# Tuning an antibody against glucosyl-3-phosphoglycerate phosphatase

An arginine sits on a surface loop of bacterial glucosyl-3-phosphoglycerate phosphatase, just after a run of serines. Its long stem offers a surface to pack against, and its tip offers a positive charge. Our binder, an antibody Fv, faces this loop and the helices and strands beside it.

Target sequence: MNHLLTLDQLANRYFIMRHGQSLANLQQVIVSHPQNGVDAYGLSEQGVTQVRESVQSSSRLDSKLLIVSSDFKRARESAQIAGELLGSSNPLQFDERLRERNFGEWELTPDSAYPLIWAGDEINPDNDEKGVESPNQVMARVTALVCEYEEKISGVTMLLISHGDALQILQTAFSKQCASEHRRQQHLETAEIRALSLSKNIC

Starting Fv: VH: QVQLQQPGAELVMPGASVKLSCKASGYTFTKEKMHWVKQRPGEGLEWIGEINTRTGYVNDNQKFKGKATLTVDKSSSTAYMQLSSLTSEDSAVYYCARKSDEVPLGVALGYWGQGTSVTVSS VL: DIQMTQSPSSLSASLGGKVTITCKASQDIDKDLAWYQHKPGKGPRLLIHYANRLEPGIPSRFSGSGSGRDYSFSISNLEPVDIATYYCLQTYNGYTFGAGTKLELK

Folding the sequences together gives this model.
């Protein structure tokens, strides 16, 4: 369910950031389950550098933003760096709806599995083979988060810090495209900050 | 009250360097970036760059690389811009600027110094 | 680099009249655009941020509009105090001023 389909315009301004390079990226392993990702697989040294450079070069974020992050260690560490560098006046917020897509039985296996999973997603946005969280399930939780903020506050610049698949799917939702289209969105690099715009049209 | 204090004028020799100051008051200096803007006589405004006053990180206009060097002194709440190898093209008014407070959406430069007029004598 | 094309470069208008100035960005700048008034001997004065948000203390006869790449700024009921040069500034990626528009009264 894309909860954003009921919106014509946004009351807030949304930016996304993929966490910096993590130890999971370096080891080329899938870490998507909370048992593994909340307390382990933080940022690499290069990941820290990536986040610092990306945040410092940003011209569009300031100390008044609200940062909402996945609680996975790699995202949490990215949020802590961003908050410190921007001098954020708001406390960091953490929300499990921003967690990475759960990859089920692929957990702790090589990340070379991703293209196989994504090929299945393109055919079926409810693809849940081997216990994988489907693109539609991810879309439902990430758009629910945005709609909650759209109902409760206005006039706020927000930075949502999350993961590769979660943010590809969120971008697809803002474009009002089907969740099967998430690989057609421009690839979001580690630590990259990108503004989201709500599309007016479907399909 | 936010204030950005700049010297009024500098007269300098060609080939020399000059270091322009911008003394900030009325806010926590390290919480806001400082910007520099150039205006030649009879010409428009041109952004030179910005410096993160907490970290010293500089994001600048490629046109001014090698010409302008941005620094800060946190202890005196002062931002500096050094202009090197001065020519007549560098004769201009130079402003420091800080973004507005309480801007819920968007970013804009709301606080400006009075400008320092640099004249490079022939 | 984002380029800003501001038009016209100068204009002349009567007291009590209305003028419109435009800025076109080389790419979508998501309303990250401000308008400034600049008078000789003073620092620039911020009039409008986020394309259409009037700064506190700025008269309502100033207005802004636009989205995407195309932005407009208008002054109605022109007064002698409005003689100045006006600039747009994009803040989407880096900072780029338009070339400016010099306003003169007839």
């Amino acid at each position: 369910m894309n909860h954003l389909l009921t919106l014509d315009q946004l009351a807030n301004r949304y930016f996304i950031m993929r966490h910096g390079q993590s130890l999971a990226n370096l080891q080329q392993v899938i870490v998507s389950h909370p048992q593994n990702g909340v307390d382990a697989y933080g940022l690499s040294e290069q990941g820290v550098t990536q986040v610092r450079e990306s945040v410092q070069s940003s011209s569009r974020l300031d100390s008044k933003l609200l940062i909402v992050s996945s609680d996975f260690k790699r995202a949490r560490e990215s949020a802590q760096i961003a908050g410190e560098l921007l001098g954020s006046s708001n406390p960091l917020q953490f929300d499990e709806r921003l967690r990475e897509r759960n990859f089920g039985e692929w957990e702790l296996t090589p990340d070379s599995a991703y293209p196989l999973i994504w090929a299945g997603d393109e055919i079926n946005p409810d693809n849940d083979e081997k216990g994988v969280e489907s693109p539609n399930q991810v879309m439902a939780r990430v758009t629910a988060l945005v709609c909650e903020y759209e109902e409760k506050i206005s006039g706020v610049t927000m930075l949502l810090i999350s993961h590769g698949d979660a943010l590809q799917i969120l971008q697809t939702a803002f474009s009002k495209q089907c969740a099967s289209e998430h690989r057609r969105q421009q690839h979001l690099e580690t630590a990259e900050i990108r503004a989201l715009s709500l599309s007016k049209n479907i399909c | 009250q936010v204030q950005l204090q700049q010297p009024g004028a500098e007269l300098v020799m060609p080939g020399a360097s000059v270091k322009l100051s911008c003394k900030a008051s009325g806010y926590t200096f390290t919480k806001e970036k400082m910007h520099w803007v150039k205006q030649r006589p009879g010409e428009g405004l041109e952004w030179i760059g910005e410096i993160n006053t907490r970290t010293g990180y500089v994001n600048d206009n490629q046109k001014f690389k090698g010409k302008a060097t941005l620094t800060v002194d946190k202890s005196s709440s002062t931002a500096y811009m050094q202009l090197s190898s001065l020519t007549s093209e560098d004769s201009a008014v130079y402003y420091c600027a800080r973004k507005s407070d309480e801007v819920p959406l968007g970013v804009a430069l709301g606080y400006w110094g009075q400008g320092t007029s640099v004249t490079v004598s022939s | 680099d984002i380029q800003m094309t501001q038009s016209p470069s100068s204009l002349s208008a009567s007291l009590g009249g209305k003028v419109t100035i435009t800025c076109k960005a080389s790419q979508d700048i998501d309303k990250d655009l401000a308008w400034y008034q600049h008078k000789p001997g003073k620092g620039p004065r911020l009039l409008i941020h986020y394309a259409n948000r009037l700064e506190p203390g700025i008269p309502s006869r100033f207005s802004g509009s636009g989205s995407g790449r195309d932005y407009s700024f208008s002054i109605s009921n022109l007064e002698p105090v409005d003689i100045a040069t006006y600039y747009c500034l994009q803040t989407y990626n880096g900072y780029t001023f338009g070339a400016g528009t010099k306003l003169e009264l007839k």

All structures here are computed, and every verdict on binding comes from a prediction rather than a measurement. Numbering runs sequentially along each chain, with no antibody scheme. Binder residues are marked heavy or light, and all others belong to the target.

At the start, heavy V107 and light Y92 pack on target R60, while light D30 and D32 form salt bridges with it. Light D32 also pairs with target R13, and heavy K99 with target D62. In each round, a script mutates the template, meaning the best design so far.

## Round 1: heavy R54I, heavy E102D, light D32T

Problem: What happens when CDR-H2 and CDR-L1 each lose a charge and an acid in CDR-H3 shortens?

Solution: Predicted affinity falls sharply, and the template stays. The variant has no reliable pose. Heavy R54 and E102 only graze the target in the template, whereas light D32 bridges R13 and R60. Threonine cannot form salt bridges, so that mutation is the likeliest cause, though it is not tested alone.

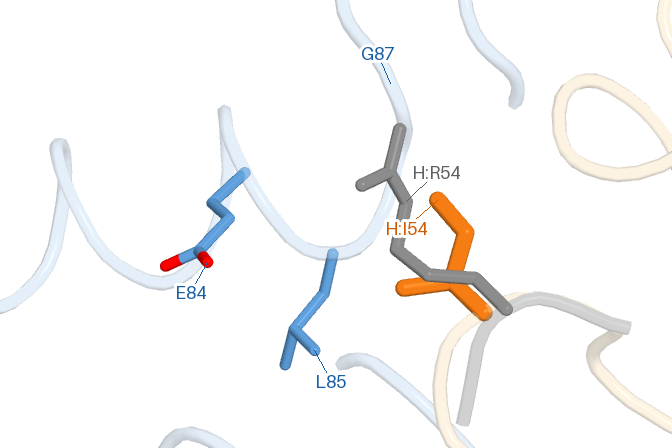
Heavy R54I, laid onto the earlier pose near target E84, L85 and G87, with the old side chain gray, the new one orange and target residues blue. The close-ups each come from a single predicted structure, whose polar contacts are dashed; a bond that most other predictions lack is treated as absent in the text.

## Round 2: heavy D101K, light Y92F, light Y95H

Problem: How does a charge reversal in CDR-H3 combine with new rings in CDR-L3?

Solution: The set is predicted to be severely damaging and is dropped. In the template, light Y92 and Y95 rest on target R60 and S59 respectively, and heavy D101 brushes K64. A lysine there might repel K64, but the variant's placement is too uncertain to tell.

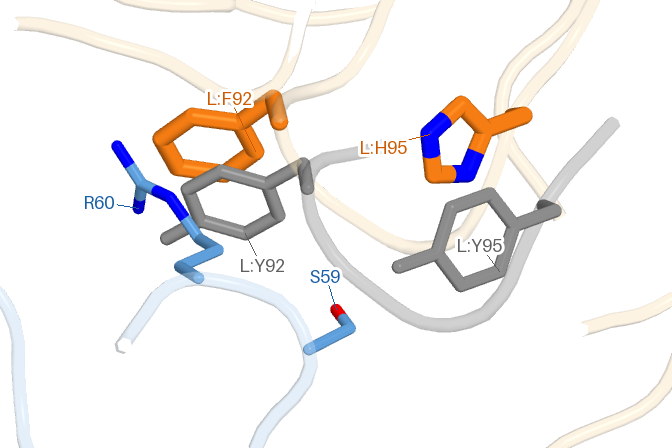
Light Y92F and Y95H beside target S59 and R60.

## Round 3: heavy T55Q, light D30G

Problem: What do a longer polar side chain in CDR-H2 and a glycine in CDR-L1 do?

Solution: This is a far poorer predicted binder, with no dependable pose, so the template holds. Glycine removes the acid that pairs light D30 with target R60 and may loosen the loop. Glutamine could also crowd target Q56 and L85, which heavy T55 just reaches.

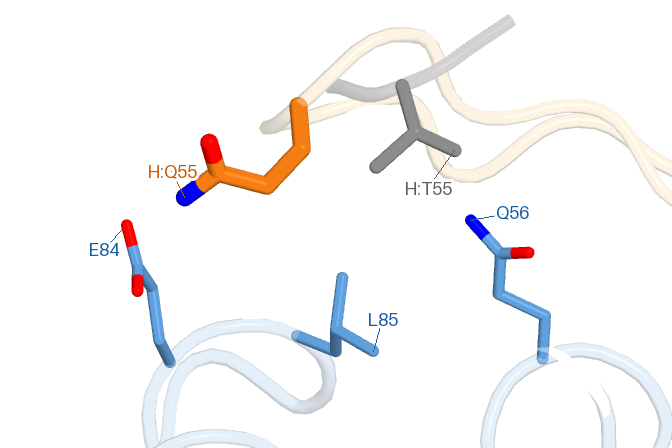
Heavy T55Q near target Q56, E84 and L85.

## Round 4: heavy Y57H, light D30E, light Y95S

Problem: How does the Fv respond when tyrosines shrink in CDR-H2 and CDR-L3 and a CDR-L1 acid lengthens?

Solution: Predicted affinity decreases steeply, and nothing is kept. Heavy Y57 packs on target Q56 and light Y95 on S59, and smaller replacements may cover them less well. Light E30 retains its charge but changes its reach toward R60. Without a credible pose, these remain guesses.

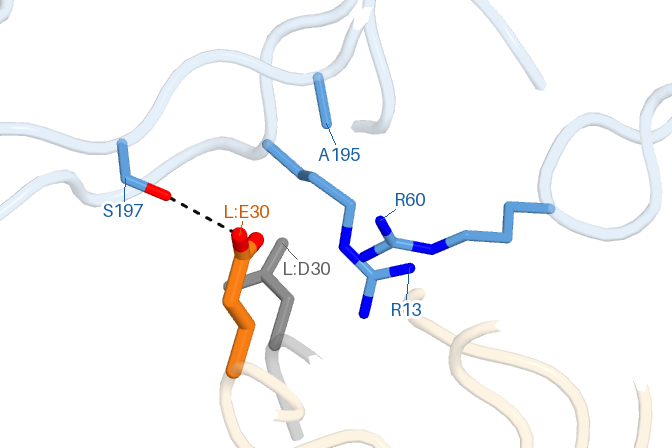
Light D30E with target R13, R60, A195 and S197.

## Round 5: heavy V107M

Problem: What does methionine do in place of valine in CDR-H3?

Solution: Predicted affinity rises sharply, and this becomes the template. Valine packs on target R60, while the longer, flexible methionine covers D62 as well, plausibly making a snugger fit.

The surroundings shift too. Heavy D101 gains a salt bridge with K64 and the heavy K31 backbone bonds to S63, although heavy R98 now sits near the like charge of K64. Heavy K33 lets go of Q56, and light T91 and Y95 lose their hold on S59.

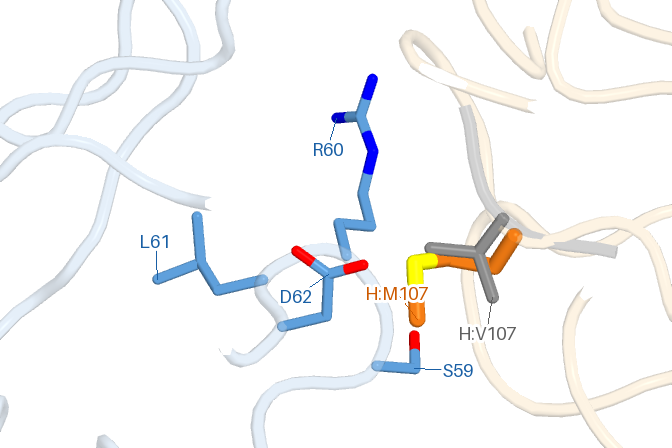
Heavy V107M against target S59, R60, L61 and D62.

## Round 6: heavy D101K, light D32E

Problem: What follows when a CDR-H3 aspartate becomes lysine and a CDR-L1 aspartate becomes glutamate?

Solution: The pair is predicted to be strongly damaging and is discarded. Heavy K101 forfeits the salt bridge with target K64. Light E32 still pairs with R13 and R60, but neighbouring light D30 loses R13, and heavy M107 slips off D62. Either the reversed charge or the longer acid could be responsible.

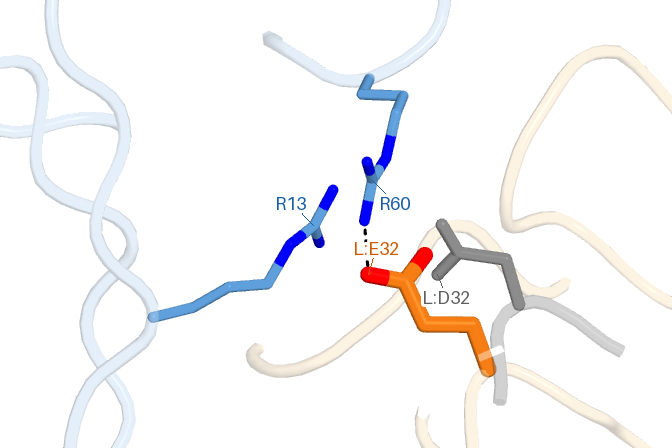
Light D32E with target R13 and R60.

## Round 7: heavy R54T, heavy Y57N, heavy K99R

Problem: How do smaller polar residues in CDR-H2 fare alongside an arginine in CDR-H3?

Solution: Predicted affinity falls a long way, and the template is unchanged. No trustworthy pose emerges. Asparagine lacks the ring that heavy Y57 lays on target Q56, and threonine removes a positive charge near E84. Arginine preserves the charge that heavy K99 offers D62, so suspicion leans toward CDR-H2.

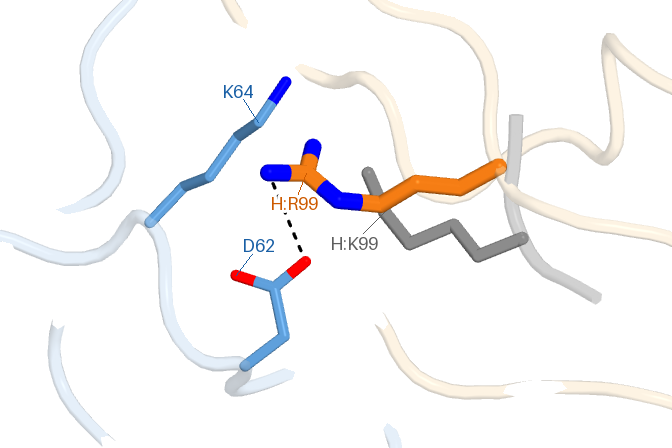
Heavy K99R near target D62 and K64.

## Round 8: heavy V103T, light K31D, light Y95F

Problem: What comes of adding a hydroxyl in CDR-H3, reversing a charge in CDR-L1 and removing a hydroxyl in CDR-L3?

Solution: The result is a better predicted binder, and all three mutations enter the template. Their own contacts explain little: heavy 103 and light 31 make no lasting contact before or after, and light 95 still only skims target S59.

Elsewhere, heavy R54 gains a salt bridge with E84, heavy L105 packs on G155, and light Y50 hydrogen-bonds to R13. A more negative CDR-L1 may suit the target's arginines, but no mutation can claim the credit alone.

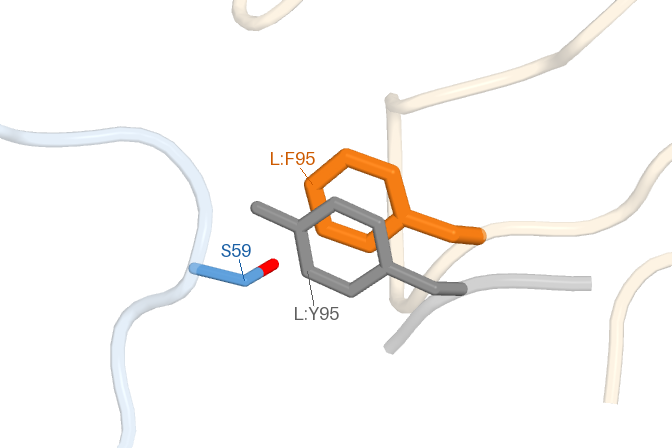
Light Y95F beside target S59.

## Round 9: heavy T55S, heavy S100R, light D32E

Problem: What is the effect of trimming a CDR-H2 threonine while enlarging residues in CDR-H3 and CDR-L1?

Solution: Predicted affinity decreases greatly, so the template stands. Heavy T55 hydrogen-bonds to target Q56 and packs on L85. Serine, a methyl group smaller, keeps neither contact, and nearby heavy Y57 loses its bond to E53. Heavy R100, like the serine before it, finds no steady partner. Light E32 retains its salt bridges, but light Y50 stops packing on R13, hinting that the longer acid disturbs its neighbours.

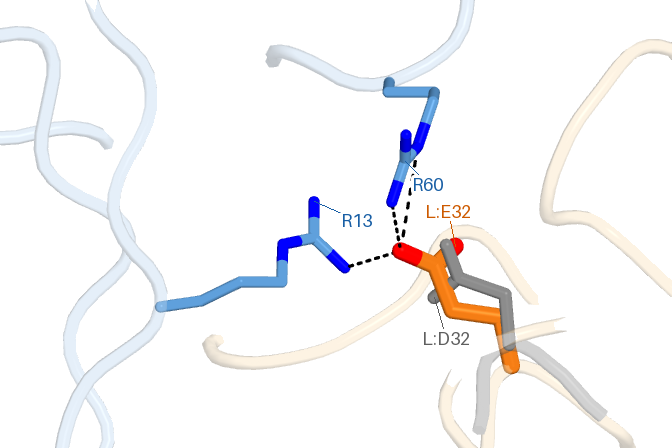
Light D32E next to target R13 and R60.

## Round 10: light D31K, light Y50K, light N93S

Problem: How do lysines in CDR-L1 and CDR-L2 work with a serine in CDR-L3?

Solution: This is a poorer predicted binder and is set aside. Light Y50 packs on target R13 and hydrogen-bonds to it, whereas lysine only brings a like charge close, a plausible cost. Light 31 stays out of steady contact, and light S93 gives up a faint touch on S59.

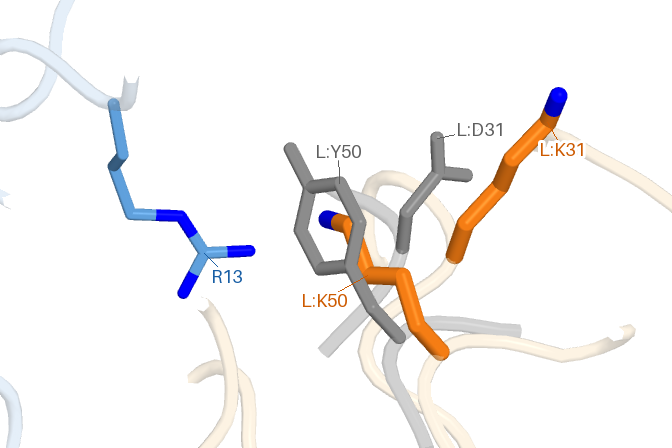
Light Y50K and D31K near target R13.

## Round 11: heavy M107S, light Y92F

Problem: What happens with serine replacing the CDR-H3 methionine and phenylalanine replacing a CDR-L3 tyrosine?

Solution: Predicted affinity falls, and neither mutation is kept. Light F92 preserves both the packing and the backbone hydrogen bond to target R60. Heavy S107, however, hardly reaches R60 and no longer covers D62. The methionine is the likelier loss, consistent with round 5.

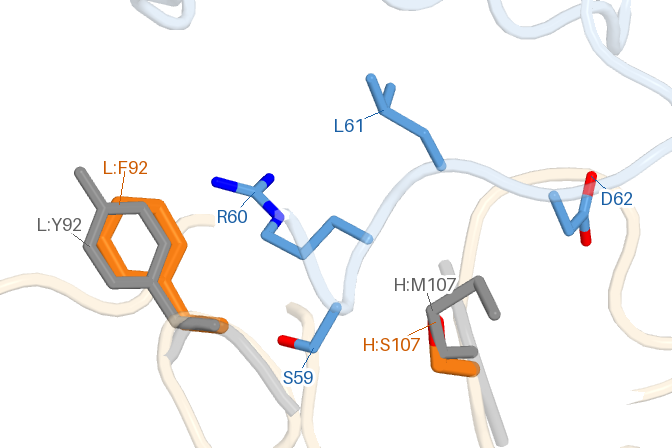
Heavy M107S and light Y92F around target S59, R60, L61 and D62.

## Round 12: heavy K99R, light G94R

Problem: What does an arginine in each of CDR-H3 and CDR-L3 bring?

Solution: The pair is predicted to be advantageous and joins the template. Heavy R99 keeps the salt bridge with target D62 and adds packing, perhaps through its broad, flat tip, though it remains close to K64. Light R94 hydrogen-bonds to S59 through its backbone, where glycine made only glancing contact.

Heavy E50 also engages S59 and heavy K33 bonds to the L61 backbone, while light Y50 loses its hydrogen bond to R13. The arginines' contributions cannot be separated, but heavy K99R now looks an unlikely sole cause of the fall in round 7.

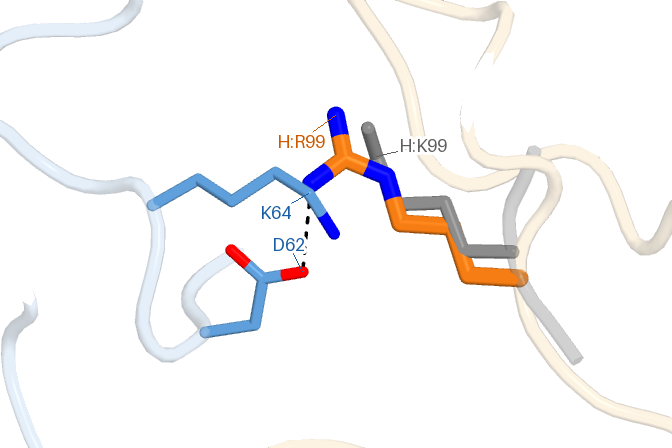
Heavy K99R with target D62 and K64.

## Round 13: light Y50R

Problem: How does arginine compare with tyrosine in CDR-L2?

Solution: It is predicted to be tolerated, with essentially no change, so the template keeps tyrosine. Light R50 still packs on target R13 despite their like charges. Arginine's flat tip can stack much as a ring does, which may offset the repulsion.

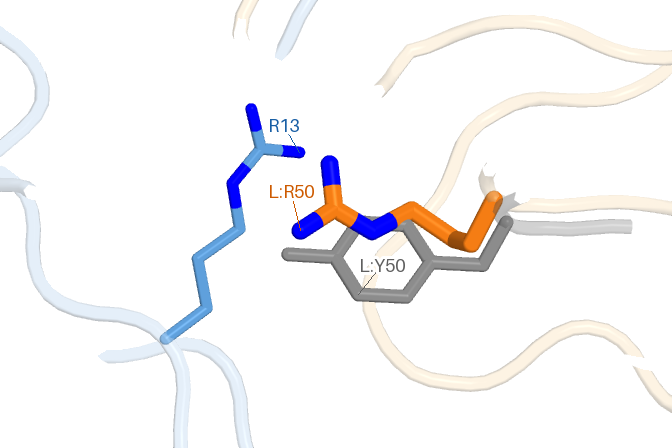
Light Y50R beside target R13.

## Round 14: heavy P104Y, light Y50K

Problem: What results from tyrosine replacing a CDR-H3 proline, together with lysine in CDR-L2?

Solution: Predicted affinity decreases sharply, and the template remains. Heavy P104 packs on target G155, and tyrosine extends that contact to A11, N12 and R13. Yet hydrogen bonds vanish between heavy K33 and L61, heavy T55 and Q56, and heavy Y57 and E53, suggesting that the bulk shifts the heavy chain. Light K50 again trades packing on R13 for a like charge, so the blame may be shared.

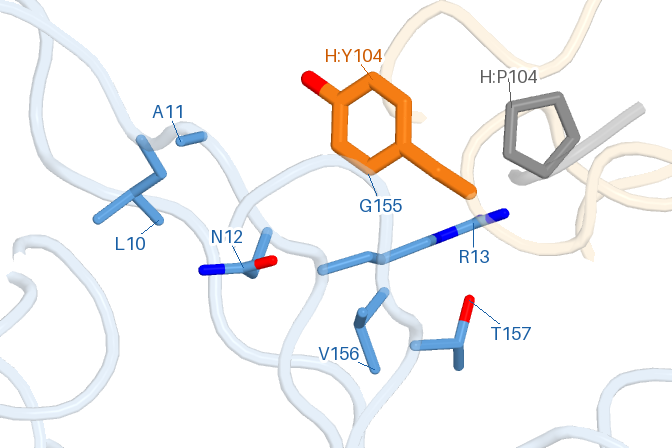
Heavy P104Y among target L10, A11, N12, R13, G155, V156 and T157.

## The resulting design

The round 12 template is the best overall, a far better predicted binder than the start, with a confidently modelled interface. It carries heavy K99R, V103T and V107M, and light K31D, G94R and Y95F.

Final Fv: VH: QVQLQQPGAELVMPGASVKLSCKASGYTFTKEKMHWVKQRPGEGLEWIGEINTRTGYVNDNQKFKGKATLTVDKSSSTAYMQLSSLTSEDSAVYYCARRSDETPLGMALGYWGQGTSVTVSS VL: DIQMTQSPSSLSASLGGKVTITCKASQDIDDDLAWYQHKPGKGPRLLIHYANRLEPGIPSRFSGSGSGRDYSFSISNLEPVDIATYYCLQTYNRFTFGAGTKLELK

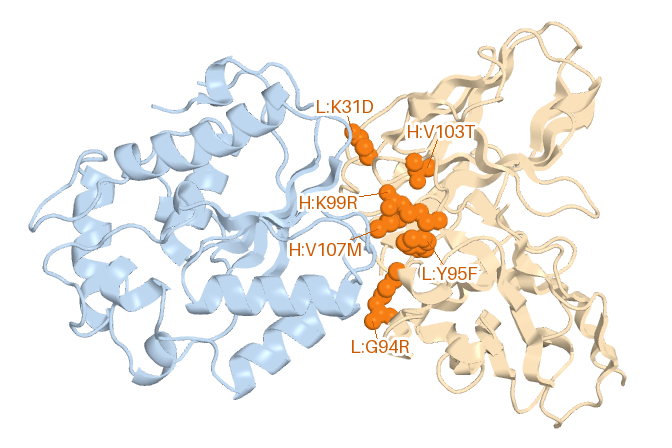
The final complex, with the target pale blue, the binder pale orange and side chains that differ from the start as orange spheres.

## What this target wants

On the target loop from S59 to D62, the predictions favor a long, flexible, hydrophobic side chain at heavy 107, the only gain traced to a single mutation. Around it, they favor a positive residue at heavy 99 for D62, aromatic rings at light 92 and 95 for R60 and S59, and a backbone hydrogen bond from light 94 to S59.

At target R13, they favor aspartates at light 30 and 32 and a flat side chain that can pack at light 50. Along the target helices, heavy T55 and Y57 hold Q56, L85 and E53, while heavy P104 and L105 rest on G155.

The mutations to avoid were all tried in combination, so these warnings are tentative. The predictions disfavor replacing light D30 or D32, even with glutamate, and placing lysine at light 50 or heavy 101. They also count against changing heavy T55, shrinking heavy Y57 or M107, and putting a bulky ring at heavy 104.